A binder at this site on Rpo3, a subunit of the DNA-directed RNA polymerase of Pyrobaculum islandicum, faced a problem of mixed chemistry. Strands and an adjoining helix presented backbone groups and nonpolar side chains among both acidic and basic residues. Covering nonpolar surface is generally favorable, but any polar group stripped of water along with it needs a new partner. A series of nanobody variants was ranked against this surface. All structures and binding effects described here were computed, not measured at the bench.

Target sequence: MPKATIVEKTPLFLKAVIEGAYPSLVNSIRRVIISELPVMAIDYVVIVSNTSVMYDEMLAHRLGLVPLTTPLQALPPIEDCETGLVDPSECTVRLMLQINAESDKIVYSGDLVSERPDVVPVYKDIPIVKLVKGQSIILEAYAKLGRAKEHAKWQAALASYYYYPRIKVLDEKCKEECKDICKELTNPFECTFNKAWTCRDICGDRLIVEWDRYKYVFWVESFGNYDVETALREAFRILKKKFSDFITTLTQKAGSLVETKV

Starting nanobody: QVQLVETGGGLVQPGGSLRLSCTASGFTFSDYAMHWVRQAPGKGLEWLSRISGSGGSTAYADSVKGRFTISRDNAKNTLYLQMNSLQPDDTAVYFCARKTTREWSKTSIDIMYYDYWGQGTQVTVSS

Computed backbone of the complex, before any changes:
């Protein structure tokens, strides 16, 4: 029975100890979090005017990297947008950037005006470009749901894991010799698995690194499109759907001899 | 040849109304979203409104929301802007513009432009 113990939790970060799970399951969740979570990101722009010093392609690129809040419960599932079950207009959000500089100023992500109040820049103070008096930027930005596996601008979160290290210090001098790598040799949340082995290289037989192959430290960091709890729930929903689709293929294949791609 | 021709501008008193028209030719009008943009004397361009090709979806800048209404008649290839409660700071040249369907992409973001503009029609609001 897999077991998770929370070590640290904020709205945007989670660290947990996971026990009793195969590495394949833990890595499957990590991969889904990194590459398959849907978020809103600007996908194209329509430029009316850009007299700034930043050329159009760089301006568009910077706008694409602005994280947008993503109310998954209020938006159609990304699968329905992809299959055409919903109108494409329900899957696209327009944001307007309209600045005429009357004096020198910095254009910020917060200057984007969204048609949906629940799809807005996560951080309003990201600098986009500096304008001098008389310059202008006027454009429409169109956001849609996407996944990091299609492009990195849709990355929702980072996730990783390492084996939970158990460290035995046989010579206390090892603590000083390794303090630039691990300040606390016996703290598995600071002295990670790889750091522990680096310290083992320094200390030799005076340091013993043990681990259980079914015990991990797992962490997730959200980019703020939604909180880490939402990211995890969506990751498990996606993984469950992959398994459910595979079972459906098997049952249809037995009944109809129709091969479908999973 | 693609053409957009604005008409309906003129002089109006504060609080008055005008209806602008934009007649399109040389393309399948109903396939394109259309926009209204204005430029006040000595100022930059200001986007005002958008309407989808079908007419089913509209959007407005905050400065004109509730006072201006965009519409289109696809049978007549004509775009309209009904302007009510006009004030002196609405004085500008008003343009209709067609959004290109052609994508220009050198990065992760597709870039589009307004590829055709009308000549503009002058609207002056003064007592």

Residues were numbered sequentially along each chain, not by an antibody scheme. In the starting model, binder residues Asp110 and Met112, in the CDR3 loop, paired backbone to backbone with the target strand running through Asp43, Val45 and Ile47. The nanobody's framework also touched the target, through Leu45, Trp47 and Trp117. Each mutant was made from, and compared with, the best design so far, called the reference.

The mutation A59E, in CDR2, had a negative predicted effect. The binder's Ala59 had only grazed target Arg94, and although a glutamate might have paired with that arginine, the mutant could not be placed reliably on the target. The contacts did not explain the loss.

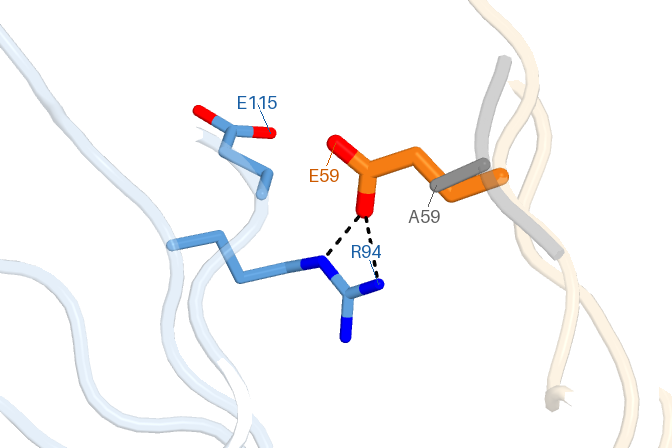
A59E is shown near target Arg94 and Glu115, with the old side chain gray, the new one orange and target residues blue. The close-ups each come from a single predicted structure, whose polar contacts are dashed; the text follows the consensus of the predictions, so the two can differ.

Combining K99N and M112V in CDR3 also gave a negative predicted effect. Binder Lys99 had rested against target Val46, and Met112 against Tyr44 and Val46. No dependable complex emerged for the mutant. Shorter side chains may have left this patch poorly covered, but neither mutation could be singled out.

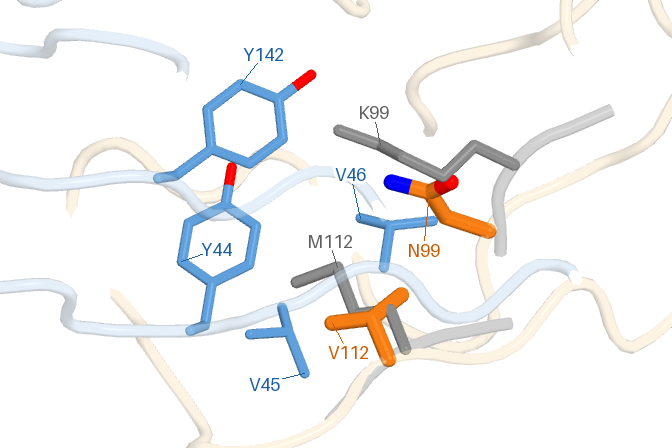
M112V and K99N are shown with target Tyr44, Val45, Val46 and Tyr142.

For K99T with S108N, both in CDR3, the predicted effect was positive, and this mutant became the reference. Binder Thr99 still lay against target Val46. Asn108 retained the serine's contact with target His151 and its backbone hydrogen bond to Lys153, though it no longer packed against that lysine. A compact, branched threonine may have suited the valine better than a flexible, charged lysine, but the contacts offered no clear cause.

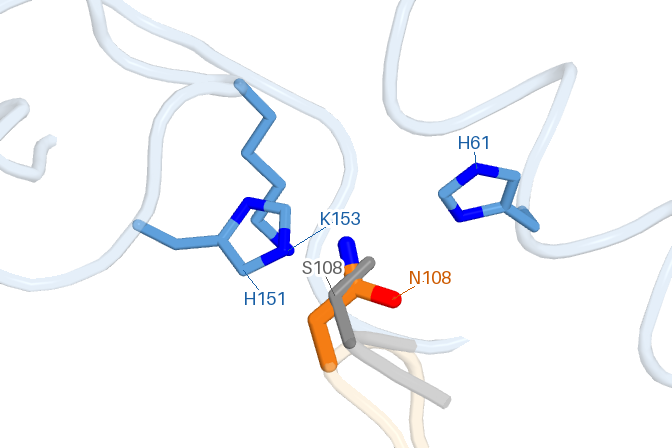
S108N is shown beside target His61, His151 and Lys153.

I109T, in CDR3, produced a strongly negative predicted effect. The isoleucine had been lodged between strand and helix, among target residues including Tyr44, Val45 and Ala60, and the threonine mutant had no trustworthy binding geometry. Threonine preserved the branching but supplied less hydrocarbon and added a hydroxyl, probably a poor exchange in so enclosed a position.

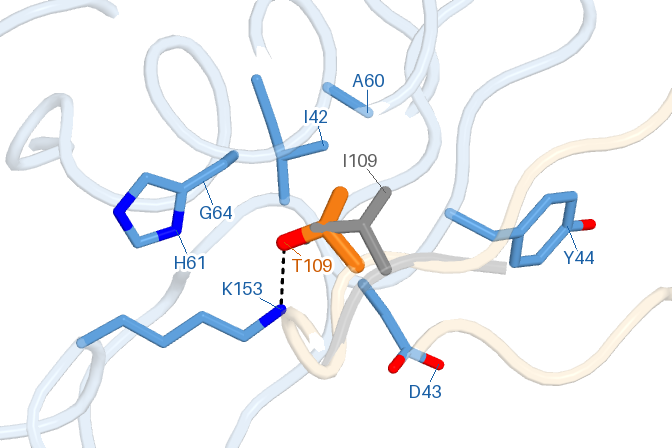
I109T is shown among target Ile42, Asp43, Tyr44, Ala60, His61, Gly64 and Lys153.

Farther along CDR3, the predicted effect of Y113W was strongly negative. Binder Tyr113 had lain against target Ile47 and Asp56 while hydrogen bonding to the aspartate. With tryptophan, the placement of the nanobody became uncertain. The larger ring, lacking a hydroxyl, presumably could not reproduce that combination of fit and polar pairing.

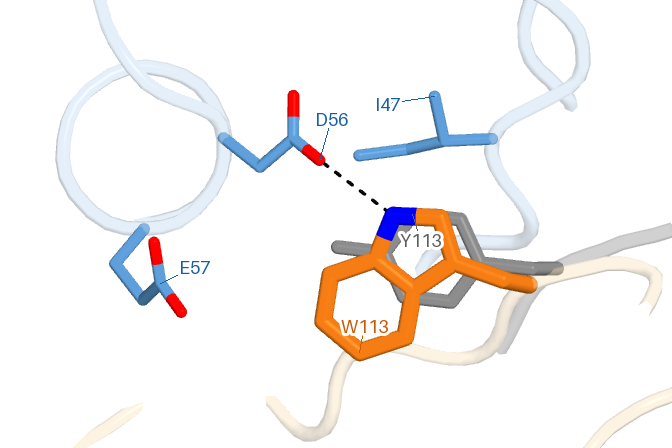
Y113W is shown with target Ile47, Asp56 and Glu57.

The CDR3 mutation D110M was about neutral in its predicted effect and was not kept. Methionine preserved the backbone hydrogen bonds to target Asp43 and Val45 and added packing against Tyr44, which the aspartate lacked in this reference. Elsewhere, CDR2 gained contacts with target Arg94 and Tyr142, while binder Ile109 lost touch with Gly64. Extra contact alone was evidently not enough.

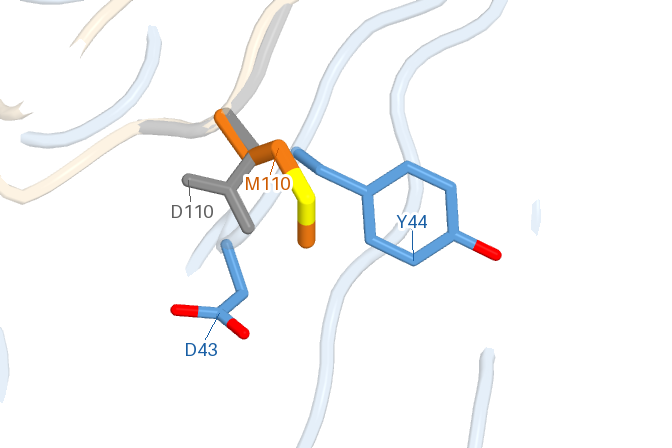
D110M is shown next to target Asp43 and Tyr44.

A strongly negative predicted effect followed from I111D, at the neighboring position. Binder Ile111 had spanned Val45 and Ile47 on the target strand and Asp56, Glu57 and Ala60 on the helix. The mutant found no convincing position on the target. Aspartate likely carried a double cost, removing nonpolar packing and bringing a negative charge toward acidic residues.

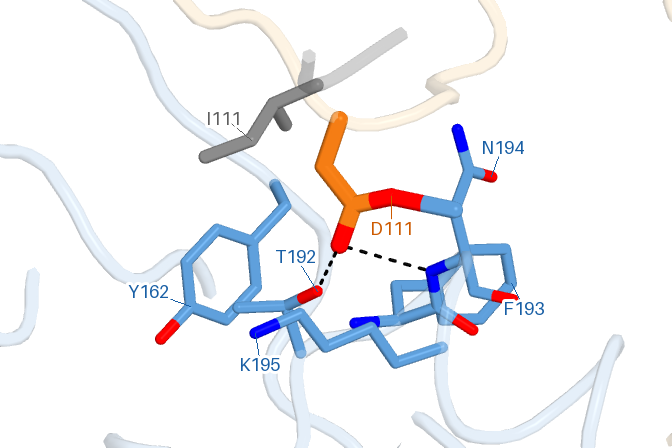
I111D is shown with the old binder laid onto the new pose, near target Tyr162, Thr192, Phe193, Asn194 and Lys195.

With D110K the predicted effect was strongly positive, and the lysine joined Thr99 and Asn108 in a new reference. It kept the backbone pairing with target Asp43 and Val45 and leaned against Tyr44. Methionine had done the same without benefit, so charge was the likelier explanation: a positive side chain had replaced a negative one near target Asp43.

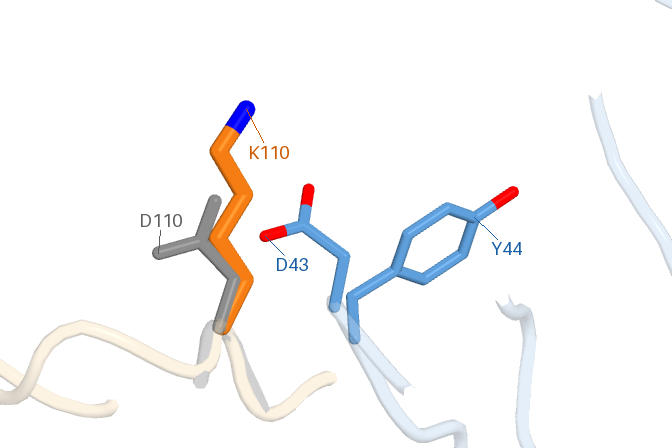
D110K is shown next to target Asp43 and Tyr44.

H35D in CDR1, paired with S105K in CDR3, had a strongly negative predicted effect. Binder His35 had only brushed target Glu140, whereas Asp35 set a like charge close to it. Lys105 found no lasting partner, although the serine had lightly touched target Glu57. The framework also lost its contacts with target Asn100 and Val48, despite some gains in CDR3. Repulsion from Glu140 was a plausible cause, but it was not tested alone.

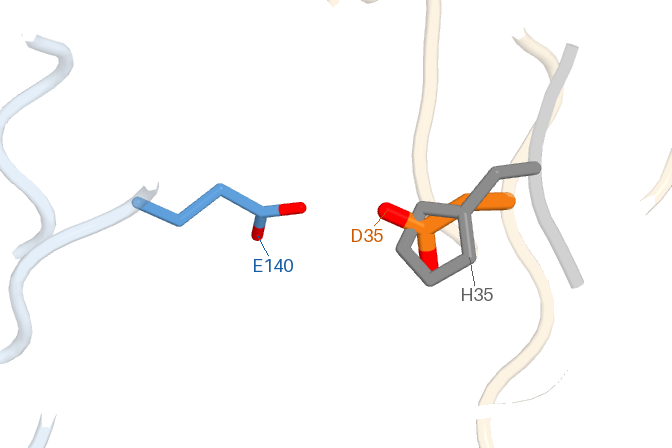
H35D is shown beside target Glu140.

The mutant carrying H35N in CDR1 and A59W in CDR2 showed a positive predicted effect, and both mutations passed into the reference. Neutral Asn35 remained at the fringe of target Glu140, while Trp59 packed against target Arg94, which alanine had hardly reached. Binder Arg50 now lay against Glu140 and was no longer close to the like charge of Arg94. An indole makes a good partner for arginine, so both the packing and the eased repulsion may have helped, although the shares of the two mutations were unresolved.

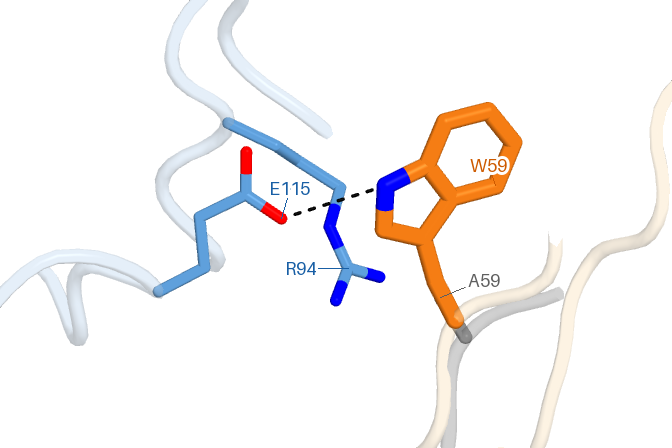
A59W is shown near target Arg94 and Glu115.

When W59A was combined with K110L, the predicted effect was strongly negative. In the current reference, binder Lys110 formed a salt bridge with target Asp43. Leucine kept the backbone bonds and the Tyr44 contact but could not form that bridge. Ala59 still touched target Arg94, yet binder Arg50 was again near that positive charge, and the framework bond to target Asn100 disappeared. The result fitted a role for charge pairing in both regions without isolating either.

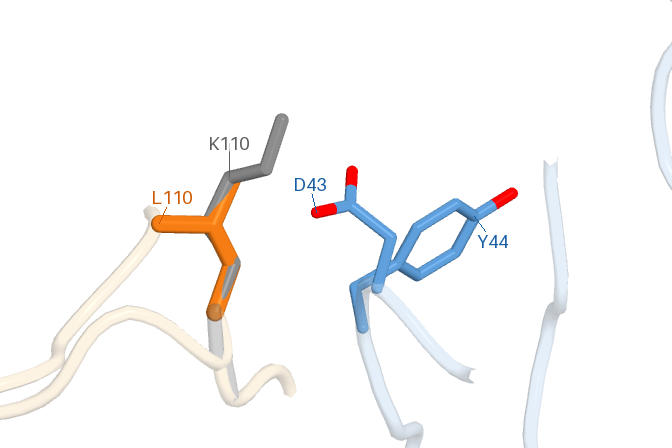
K110L is shown next to target Asp43 and Tyr44.

Y113M carried a strongly negative predicted effect. Methionine merely skimmed target Val46, Ile47 and Asp56, and the tyrosine's hydrogen bond to Asp56 was gone. Binder Arg50 and Thr99 lost contacts as well, while Trp47 and Asn108 gained some. Since both a larger ring and a flexible chain had fared badly, this position appeared to depend on tyrosine's particular shape and hydroxyl.

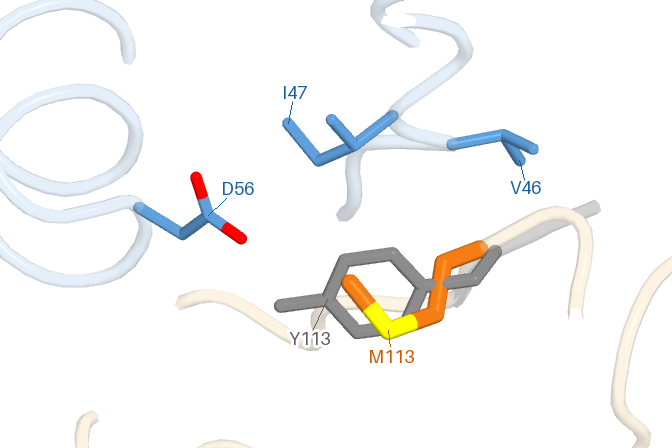
Y113M is shown with target Val46, Ile47 and Asp56.

For R50L in CDR2 together with Y114R in CDR3, the predicted effect was strongly negative. Binder Arg50 had formed a salt bridge with target Glu140 and a hydrogen bond with Tyr142, whereas leucine held no steady contact. Binder Tyr114 had covered target Val46 and Val48 and hydrogen bonded to Glu140. Arg114 kept Val46 and made its own salt bridge to Glu140, but gave up Val48. The nanobody shifted, losing framework contacts with target Met96, Gln98 and Asn100. Relocating the salt bridge apparently could not make up for these losses.

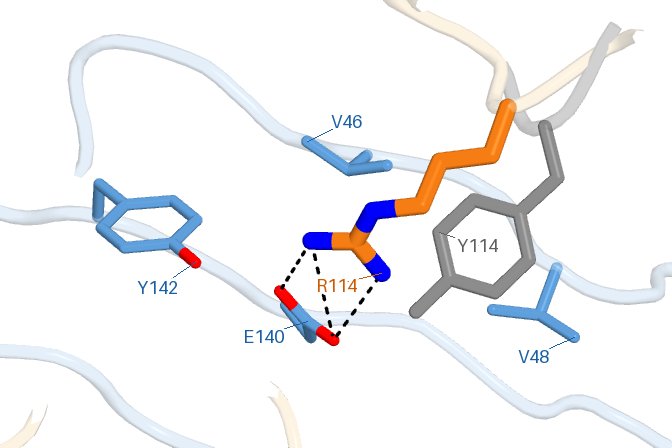
Y114R is shown among target Val46, Val48, Glu140 and Tyr142.

The CDR3 pair I109W and M112L gave a negative predicted effect. Binder Trp109 reached target Ile42 and His61 but lost the isoleucine's contact with Val45, while Leu112 retained the methionine's partners. Binder Lys110 lost its backbone bond to target Asp43, Tyr114 gained one to Ile47, and Thr99 and Asn108 lost packing. The bulky indole may have nudged the loop out of place, though a contribution from leucine could not be excluded.

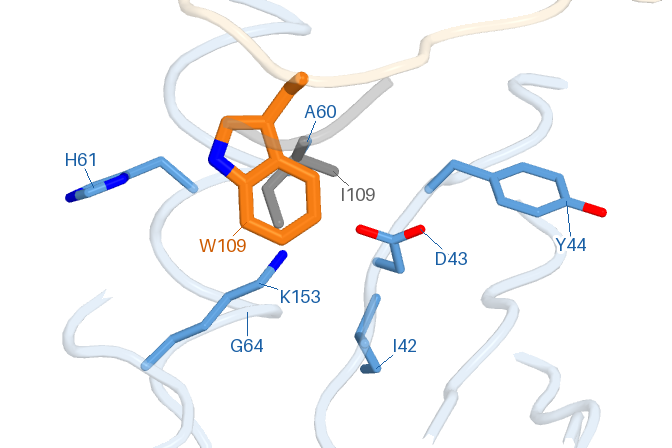
I109W is shown among target Ile42, Asp43, Tyr44, Ala60, His61, Gly64 and Lys153.

The best design of the series carried H35N, A59W, K99T, S108N and D110K. Their combined predicted effect relative to the start was strongly positive, and the interface was modelled with confidence.

Its sequence was: QVQLVETGGGLVQPGGSLRLSCTASGFTFSDYAMNWVRQAPGKGLEWLSRISGSGGSTWYADSVKGRFTISRDNAKNTLYLQMNSLQPDDTAVYFCARTTTREWSKTNIKIMYYDYWGQGTQVTVSS

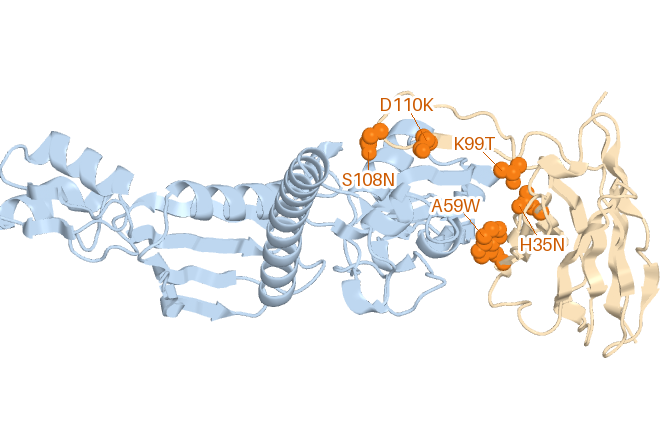
The whole final complex is shown with the target pale blue, the binder pale orange and the side chains that differ from the start as orange spheres.

Against this target, the predictions favored a CDR3 whose backbone paired with the target strand from Asp43 to Ile47. Isoleucines at binder positions 109 and 111 filled the space between strand and helix, Lys110 complemented target Asp43, and Tyr113 offered both a ring and a hydrogen bond to target Asp56. Binder Thr99, Met112 and Tyr114 covered the patch around target Val46, Asn108 met His151, Trp59 lay against Arg94, and Arg50 paired with Glu140, although support for these choices came from double mutants.

The predictions disfavored polar replacements for the two isoleucines and either substitute for Tyr113. They also went against acidic residues at binder position 59 and, less certainly, against an acid at 35 or extra bulk at 109. The preferred binder combined closely fitted nonpolar side chains along the paired backbone with positive charges set beside the target's Asp43 and Glu140.